Scientist: The target is the HTH-type transcriptional activator AllS from Enterobacteriaceae: MHKTTLEQWSLLEKVVEAGSFAKAAELTNRSQSSVSYNLSLLQERIGVALLVAEGRRAVLTPAGGAAAEPR

The starting antibody Fv is: VH: EVQLLESGGGLVQPGGSLRLSCAASGFTFSDYSMSWVRQAPGKGLEWVSSIDSDGSSTYYADSVKGRFTISRDNSKNTLYLQMNSLRAEDTAVYYCARIEDSLGLLLNFILVWGQGTTVTVSS VL: QAVLTQPASLSASPGASASLTCTLRSGFNVGEYPIYWYQQKPGSPPQYLLRYGSDELKQQGSGVPSRFSGSKDASANAGILLISGLQSEDEADYYCMIQDDDRYVFGGGTKLTVL

Predicted complex (target, then binder):
Amino acid sequence: MHKTTLEQWSLLEKVVEAGSFAKAAELTNRSQSSVSYNLSLLQERIGVALLVAEGRRAVLTPAGGAAAEPR
Amino acid sequence: EVQLLESGGGLVQPGGSLRLSCAASGFTFSDYSMSWVRQAPGKGLEWVSSIDSDGSSTYYADSVKGRFTISRDNSKNTLYLQMNSLRAEDTAVYYCARIEDSLGLLLNFILVWGQGTTVTVSS
Amino acid sequence: QAVLTQPASLSASPGASASLTCTLRSGFNVGEYPIYWYQQKPGSPPQYLLRYGSDELKQQGSGVPSRFSGSKDASANAGILLISGLQSEDEADYYCMIQDDDRYVFGGGTKLTVL
């Protein structure tokens, strides 16, 4: 948990809301590569995939759906 | 074994045209984005153009935009570069390259390179 | 636009270490980009060596000896390729690269001479 940041989790939320890495990059004033890199780092630190790319779209994995749900 | 084999290079006058081809084998070509990268004599590597796996999106370096067209024929496992309005500064070895998405989140890089084909633009 | 700057040349002795720098232009943060490294020997195409984003997000290319490693110097805004235990076959040109949106940006390359 201390290996991940609130900013990385916020990026996950933005990508889910926008449905694309490029749109989330626009909304957060980042390059698309930076969004992709930070989400890759988040996934590595928690040890499970949360998203996959299907073309330009960002698609939740089952684990990503569970992690994104309000609790 | 993954292989990329470029062809179509040669000597051409300024203002002329050439079409490069890259024959791909050893992998499912239609699964991969592809790229052209060039290297002028004694100089460094310069990215030229990329195309996604189904051909729906193309991207160009500013130096070639409007003059070069990247395309692919997935039924022939072949990548193309149509080069028009050639200039002396386009003289280079042109490499066909396969783009990898190593983490599945559009974090792409160039992994597999062809052996190159030489284009010389000279009077 | 992102720009990567490398020193044109570097010399080191066999058995020593070489530290090759790849400086990202001001306005871009090296902490936001994985740095990819390529080796090119005369008459051959480039070959992928490794990438370094962080200790958690690094990857050695297939068959690349562990004496090749990546790191970053945040204060210099630079990626670093470290080659330890230099051998004569390490004499080559070395390029760094980043992906900046839909573009691939290469450094100008460093010629490493092993004397």
């Amino acid at each position: 948990m201390h290996k991940t940041t609130l900013e990385q989790w916020s990026l996950l939320e933005k990508v889910v809301e926008a449905g694309s890495f490029a749109k989330a990059a626009e909304l957060t004033n980042r390059s698309q590569s930076s969004v992709s890199y930070n989400l890759s780092l988040l996934q590595e630190r928690i040890g499970v995939a949360l998203l996959v790319a299907e073309g330009r779209r960002a698609v939740l994995t089952p684990a990503g759906g569970a992690a994104a749900e309000p609790r | 074994e993954v292989q990329l084999l470029e062809s179509g290079g040669g000597l051409v006058q300024p203002g002329g045209s050439l079409r490069l081809s890259c024959a791909a084998s050893g992998f499912t070509f239609s699964d991969y984005s592809m790229s052209w990268v060039r290297q002028a004599p004694g100089k460094g590597l310069e990215w030229v153009s990329s195309i996604d796996s189904d051909g729906s999106s193309t991207y160009y370096a500013d130096s070639v935009k409007g003059r070069f067209t990247i395309s692919r024929d997935n039924s022939k496992n072949t990548l193309y570069l149509q080069m028009n309005s050639l200039r002396a500064e386009d003289t280079a070895v042109y490499y066909c390259a396969r783009i990898e998405d190593s983490l599945g989140l559009l974090l792409n890089f160039i992994l597999v390179w062809g052996q190159g084909t030489t284009v010389t633009v000279s009077s | 636009q992102a720009v990567l700057t490398q020193p044109a040349s570097l010399s080191a002795s066999p058995g020593a270490s070489a530290s090759l720098t790849c400086t990202l232009r001001s306005g871009f943060n090296v902490g936001e980009y994985p740095i990819y490294w390529y080796q090119q020997k005369p008459g051959s195409p480039p070959q992928y060596l490794l990438r370094y984003g962080s200790d958690e997000l690094k990857q050695q290319g297939s068959g690349v000896p562990s004496r090749f490693s990546g790191s970053k110097d945040a204060s210099a805004n630079a990626g670093i390729l470290l080659i330890s235990g230099l051998q004569s076959e390490d004499e080559a040109d070395y390029y760094c690269m980043i992906q900046d949106d839909d573009r691939y940006v290469f450094g100008g390359g460093t010629k490493l001479t092993v004397l």

All structures and outcomes here are computed predictions, untested by experiment.

With each chain numbered sequentially, the first trial makes heavy Leu107Asp and light Glu32Asp. What happens?

Colleague: The pair is strongly disfavored by the calculation, which finds no reliable placement for the antibody. In the starting design, our baseline, heavy Leu107 rests against target Ser36 and Tyr37, while light Glu32 forms a salt bridge with target Arg30 and hydrogen bonds with Ser34 and Asn38. Burying a charge or shortening the acid's reach could each be responsible.

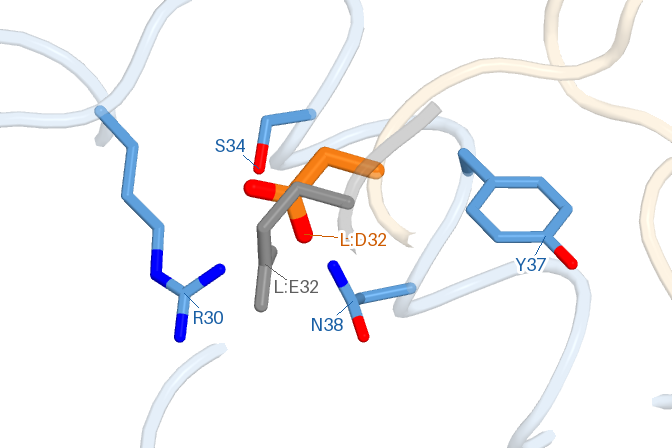
Light Glu32Asp near target Arg30, Ser34 and Asn38, with the old side chain gray, the new one orange and target residues blue. Here and below, any dashes link polar atoms that lie close in one sampled model; the text goes by what most predictions agree on, which may be fewer bonds.

Scientist: What about heavy Leu103Tyr with light Ser54Ala?

Colleague: Predicted binding is improved, and both changes enter the baseline. Heavy Leu103 only grazes target Ser40, whereas the tyrosine packs against it, so the broad ring may cover this helix surface better. Light position 54 stays at the fringe of target Tyr37 and Leu41, and light Glu56 gains packing with target Arg45. Neither change can be credited alone.

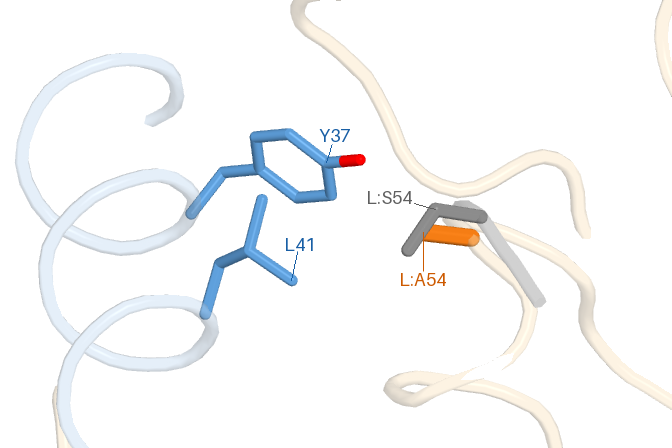
Light Ser54Ala beside target Tyr37 and Leu41.

Scientist: How do heavy Leu105Trp, light Pro34Val and light Asp102Trp fare?

Colleague: They are predicted to destabilize the complex and are dropped. Heavy Leu105 nestles among target Phe21, Leu39, Ser40, Leu51 and Val52, its backbone hydrogen bonding to Ser36. Tryptophan keeps only Phe21 and shifts to target Ala53 and Ala58, while neighboring heavy Gly104 and Leu106 lose their backbone hydrogen bonds. It may be too bulky for this largely hydrophobic pocket. Light Val34 still meets target Tyr37, and light position 102 makes no lasting contact either way.

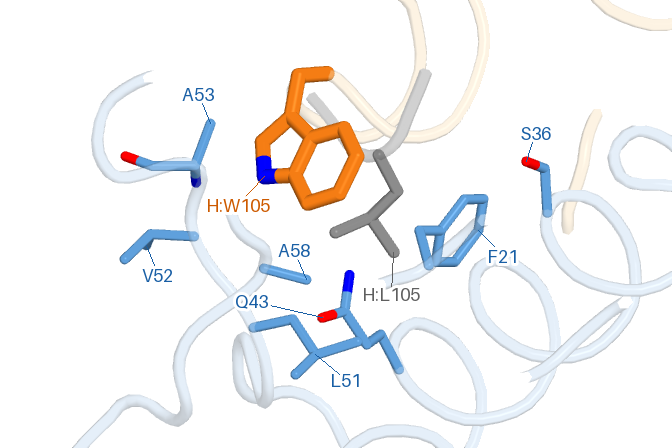
Heavy Leu105Trp with target Phe21, Leu51, Ala53 and Ala58.

Scientist: And Asp52Glu, Ser102Asp and Leu105Ile, all in the heavy chain?

Colleague: Predicted binding is sharply reduced, with no dependable bound arrangement. In the baseline, heavy Asp52 forms a salt bridge with target Arg56, and heavy Ser102 has no stable partner. A longer acid, an added charge or isoleucine's different branching in the pocket might each interfere.

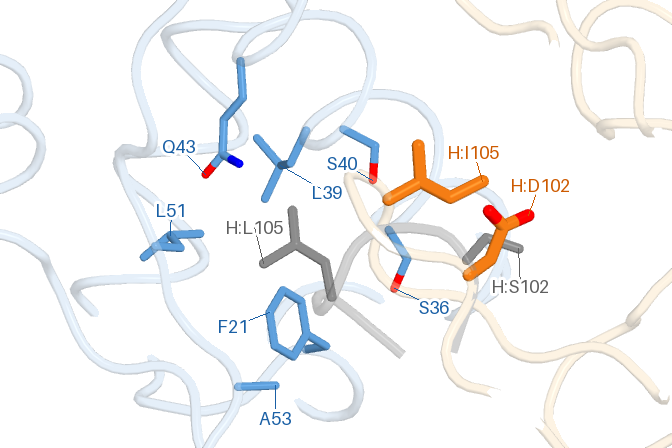
Heavy Leu105Ile and Ser102Asp, overlaid on the earlier pose, near target Phe21, Leu39 and Leu51.

Scientist: What does light Gly53Asp do alone?

Colleague: It is computed to be highly unfavorable, leaving the antibody's position uncertain. The backbone of this CDR-L2 glycine hydrogen bonds to target Tyr37, and such a close approach probably leaves little room for a charged side chain.

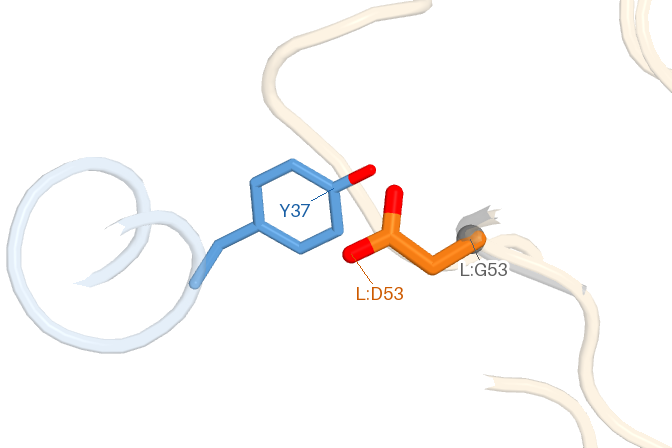
Light Gly53Asp, overlaid on the earlier pose, beside target Tyr37.

Scientist: And light Asp100Ile?

Colleague: Predicted binding is essentially unchanged, so the baseline keeps aspartate. Both side chains merely skim target Ser31 and Ser33, suggesting that this CDR-L3 position contributes little.

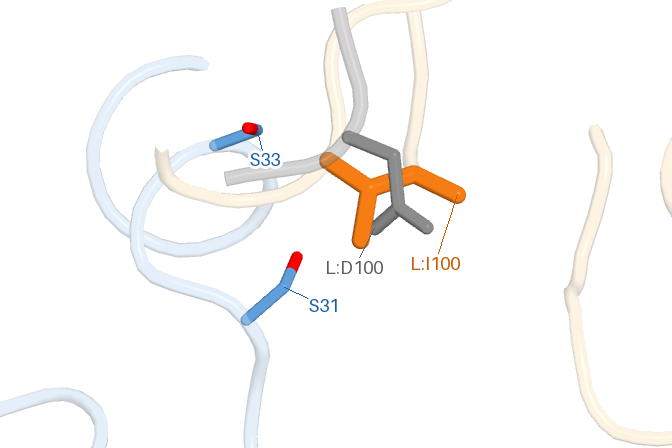
Light Asp100Ile near target Ser31 and Ser33.

Scientist: Suppose heavy Leu107Asp comes with light Glu56Tyr and Leu57Ile?

Colleague: The calculation strongly disfavors that set and yields no trustworthy complex. In the baseline, light Glu56 pairs its charge with target Arg45 and contacts His2 and Leu41, while light Leu57 lies along target Tyr37, Ser40, Leu41 and Glu44. Tyrosine cannot keep that salt bridge. Heavy Leu107Asp is again a suspect, though it is not isolated.

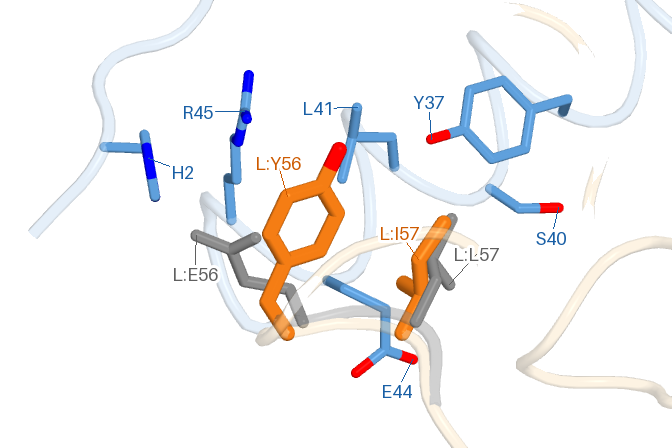
Light Glu56Tyr and Leu57Ile, overlaid on the earlier pose, with target Tyr37, Leu41 and Arg45.

Scientist: What comes of heavy Leu105Gln by itself?

Colleague: It is predicted to destabilize the complex greatly. Glutamine gives up the leucine's pocket contacts and rests only on target Ala53, and heavy Leu106 loses its backbone bond to target Gln32. New contacts between heavy Tyr103 and target Glu44 do not compensate. A polar amide seems poorly suited to this greasy pocket.

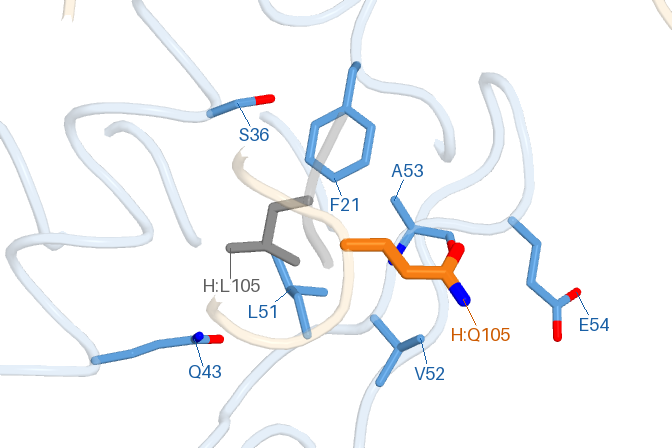
Heavy Leu105Gln with target Phe21, Leu51, Val52 and Ala53.

Scientist: How about heavy Ile99Val and Asn108Leu, plus light Asn29Asp?

Colleague: This combination is favored by the calculation and becomes the baseline. None of these positions touches the target consistently, before or after, so the contacts do not explain the gain.

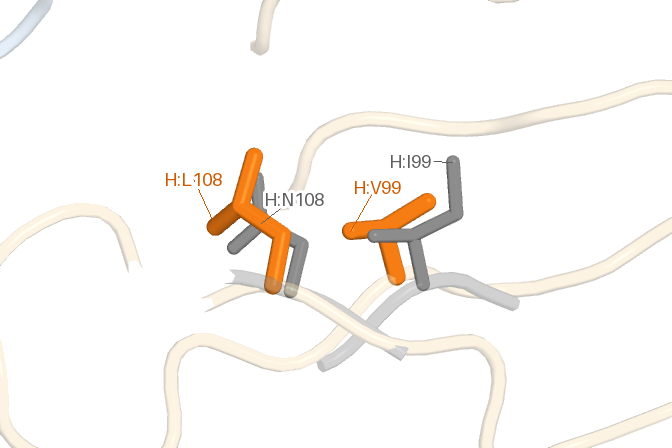
Heavy Ile99Val and Asn108Leu, with no target residue close enough to draw.

Scientist: What happens with light Tyr33Asn?

Colleague: It is computed to be favorable and is carried forward. The CDR-L1 tyrosine hydrogen bonds to target Ser31, whereas asparagine has no persistent contact. That bond appears dispensable, although its loss does not tell us why asparagine is preferred.

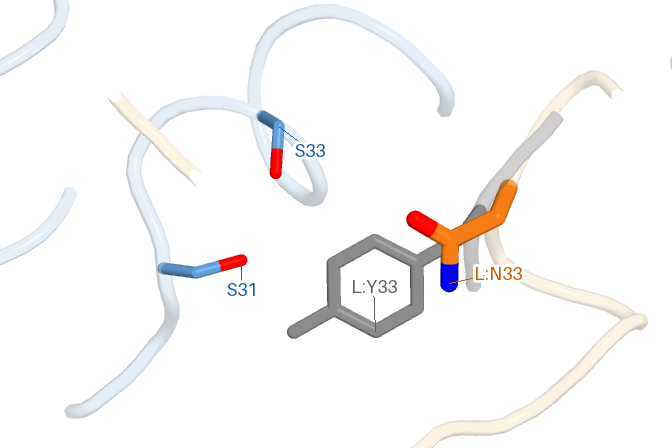
Light Tyr33Asn near target Ser31 and Ser33.

Scientist: And heavy Tyr103Phe with light Ile35Val and Leu57Ile?

Colleague: Predicted binding stays about level, and the baseline stands. Phenylalanine covers target Ser40 and Glu44 as tyrosine does, suggesting the hydroxyl is optional. Light Ile57 keeps target Tyr37, Ser40 and Leu41 but loses Glu44, and light position 35 remains without a stable contact.

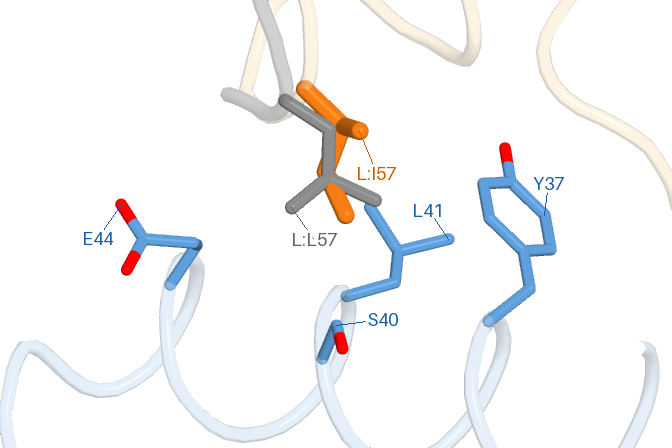
Light Leu57Ile against target Tyr37, Ser40, Leu41 and Glu44.

Scientist: What of heavy Tyr103His and Leu105Tyr, with light Ala54Tyr?

Colleague: They are strongly disfavored by the calculation. Heavy Tyr105 keeps much of the pocket and adds hydrogen bonds to target Gln43 and the Leu51 backbone. Heavy His103 bonds to target Glu44 but leaves Ser40, and light Tyr54 now presses on target Tyr37 and Leu41. However, light Gly53 loses its bond to target Tyr37, and heavy Leu107 and light Leu57 lose some packing. The larger residues may gain their contacts by disturbing the surrounding fit.

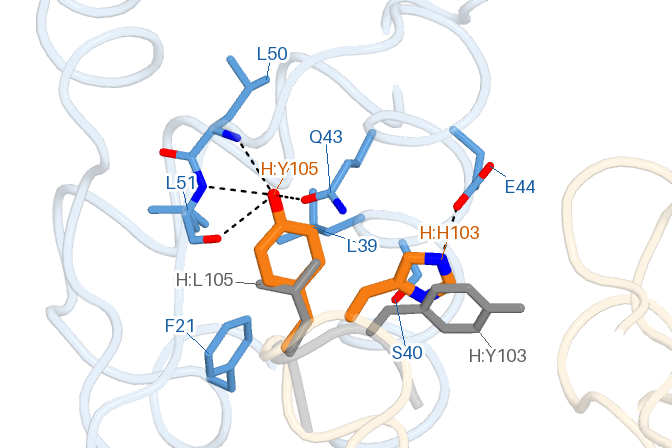
Heavy Leu105Tyr and Tyr103His with target Phe21, Gln43, Glu44 and Leu51.

Scientist: How does heavy Tyr59Leu do alongside light Ala54Met and Asp101Gln?

Colleague: Predicted binding is reduced, so none is kept. Heavy Leu59 cannot make the tyrosine's hydrogen bond to target Arg56, and the salt bridge from heavy Asp52 disappears too. Light Asp101 hydrogen bonds to the backbone of target Gln32 and Ser33, at the start of a helix, where negative charge is generally welcome; glutamine only brushes them. These losses plausibly outweigh light Met54's new packing against target Leu41.

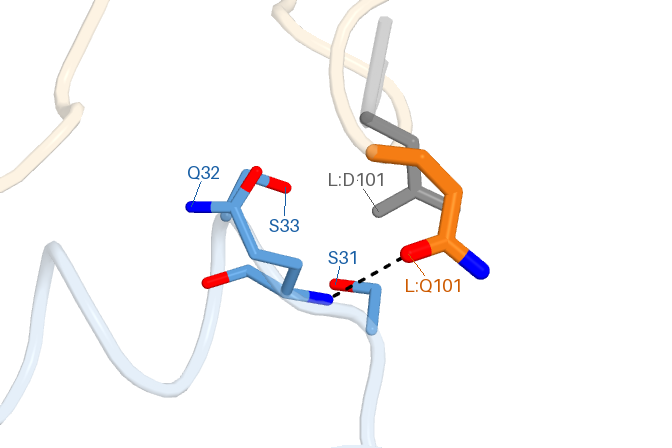
Light Asp101Gln beside target Ser31, Gln32 and Ser33.

Scientist: What is the effect of heavy Leu106His?

Colleague: That change is computed to be very unfavorable. Histidine retains target Phe21 and Ala53, but loses the leucine's packing against Arg56 and backbone bond to Gln32. Heavy Asp52 and Tyr59 also let go of target Arg56, so the leucine may help hold that arginine in place.

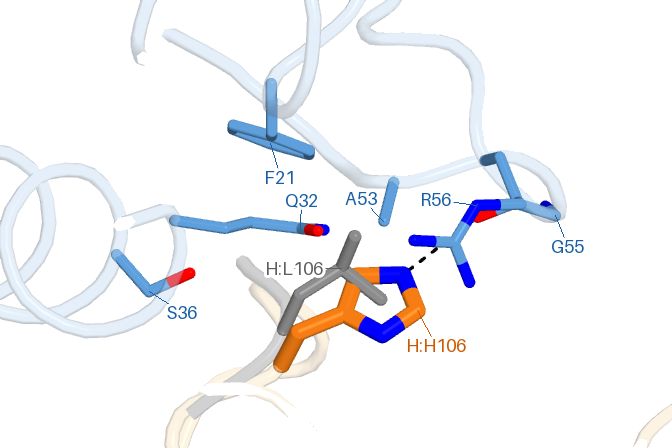
Heavy Leu106His with target Phe21, Gln32, Ala53 and Arg56.

Scientist: And heavy Leu105Asn with light Asp100Gly?

Colleague: Predicted binding is greatly reduced, and the baseline remains. Asparagine trades the pocket for a hydrogen bond to the backbone of target Ala53, and heavy Asp52 loses its salt bridge. Light position 100 gives up only a glancing contact with target Ser33. Given the glutamine result, the heavy change is the likelier cause.

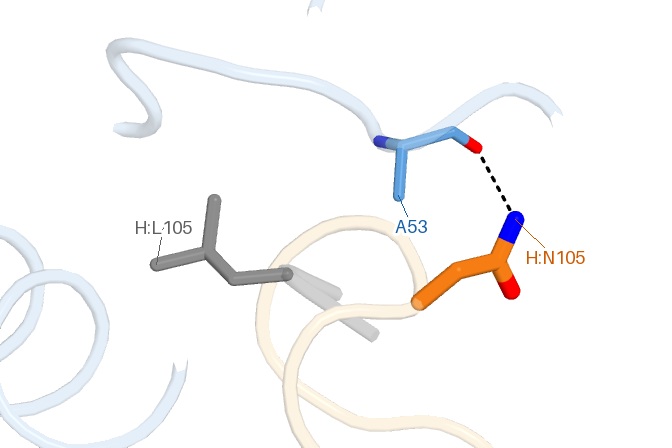
Heavy Leu105Asn near target Ala53, with the old binder overlaid on the new pose.

Scientist: Which design is best overall?

Colleague: The one carrying heavy Ile99Val, Leu103Tyr and Asn108Leu with light Asn29Asp, Tyr33Asn and Ser54Ala. Its predicted binding is greatly improved over the start, and its interface is modelled with confidence.

Its sequence is: VH: EVQLLESGGGLVQPGGSLRLSCAASGFTFSDYSMSWVRQAPGKGLEWVSSIDSDGSSTYYADSVKGRFTISRDNSKNTLYLQMNSLRAEDTAVYYCARVEDSYGLLLLFILVWGQGTTVTVSS VL: QAVLTQPASLSASPGASASLTCTLRSGFDVGENPIYWYQQKPGSPPQYLLRYGADELKQQGSGVPSRFSGSKDASANAGILLISGLQSEDEADYYCMIQDDDRYVFGGGTKLTVL

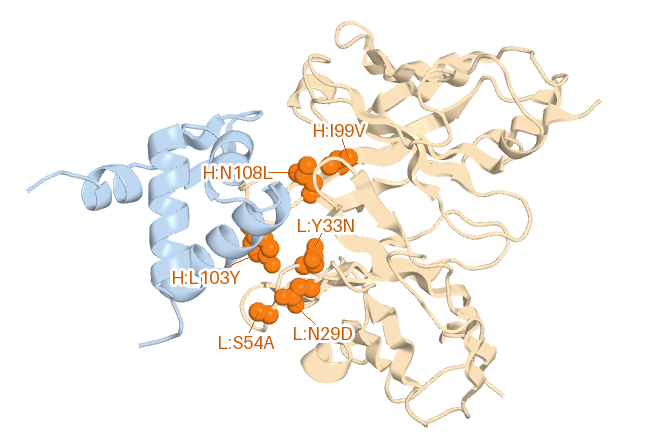
The final complex, with the target pale blue, the binder pale orange and side chains that differ from the start as orange spheres.

Scientist: What does this target want from a binder?

Colleague: The predictions favor a hydrophobic CDR-H3, with heavy Leu105 in the pocket around target Phe21, heavy Leu106 beside it and heavy Leu107 against target Tyr37. An aromatic ring at heavy 103 and an aliphatic side chain at light 57 appear to suit the helix surface near target Ser40, and asparagine is preferred to tyrosine at light 33.

Around that core, the favored designs keep their polar partners: heavy Asp52 and Tyr59 for target Arg56, light Glu32 for target Arg30, light Glu56 for target Arg45, and light Asp101 for the start of the target helix. Those positions change only in combinations, so their individual worth is less certain.

The clearest things to avoid are glutamine at heavy 105, histidine at heavy 106 and aspartate at light 53. More tentatively, the predictions also argue against bulky rings at heavy 105 and a negative charge at heavy 107.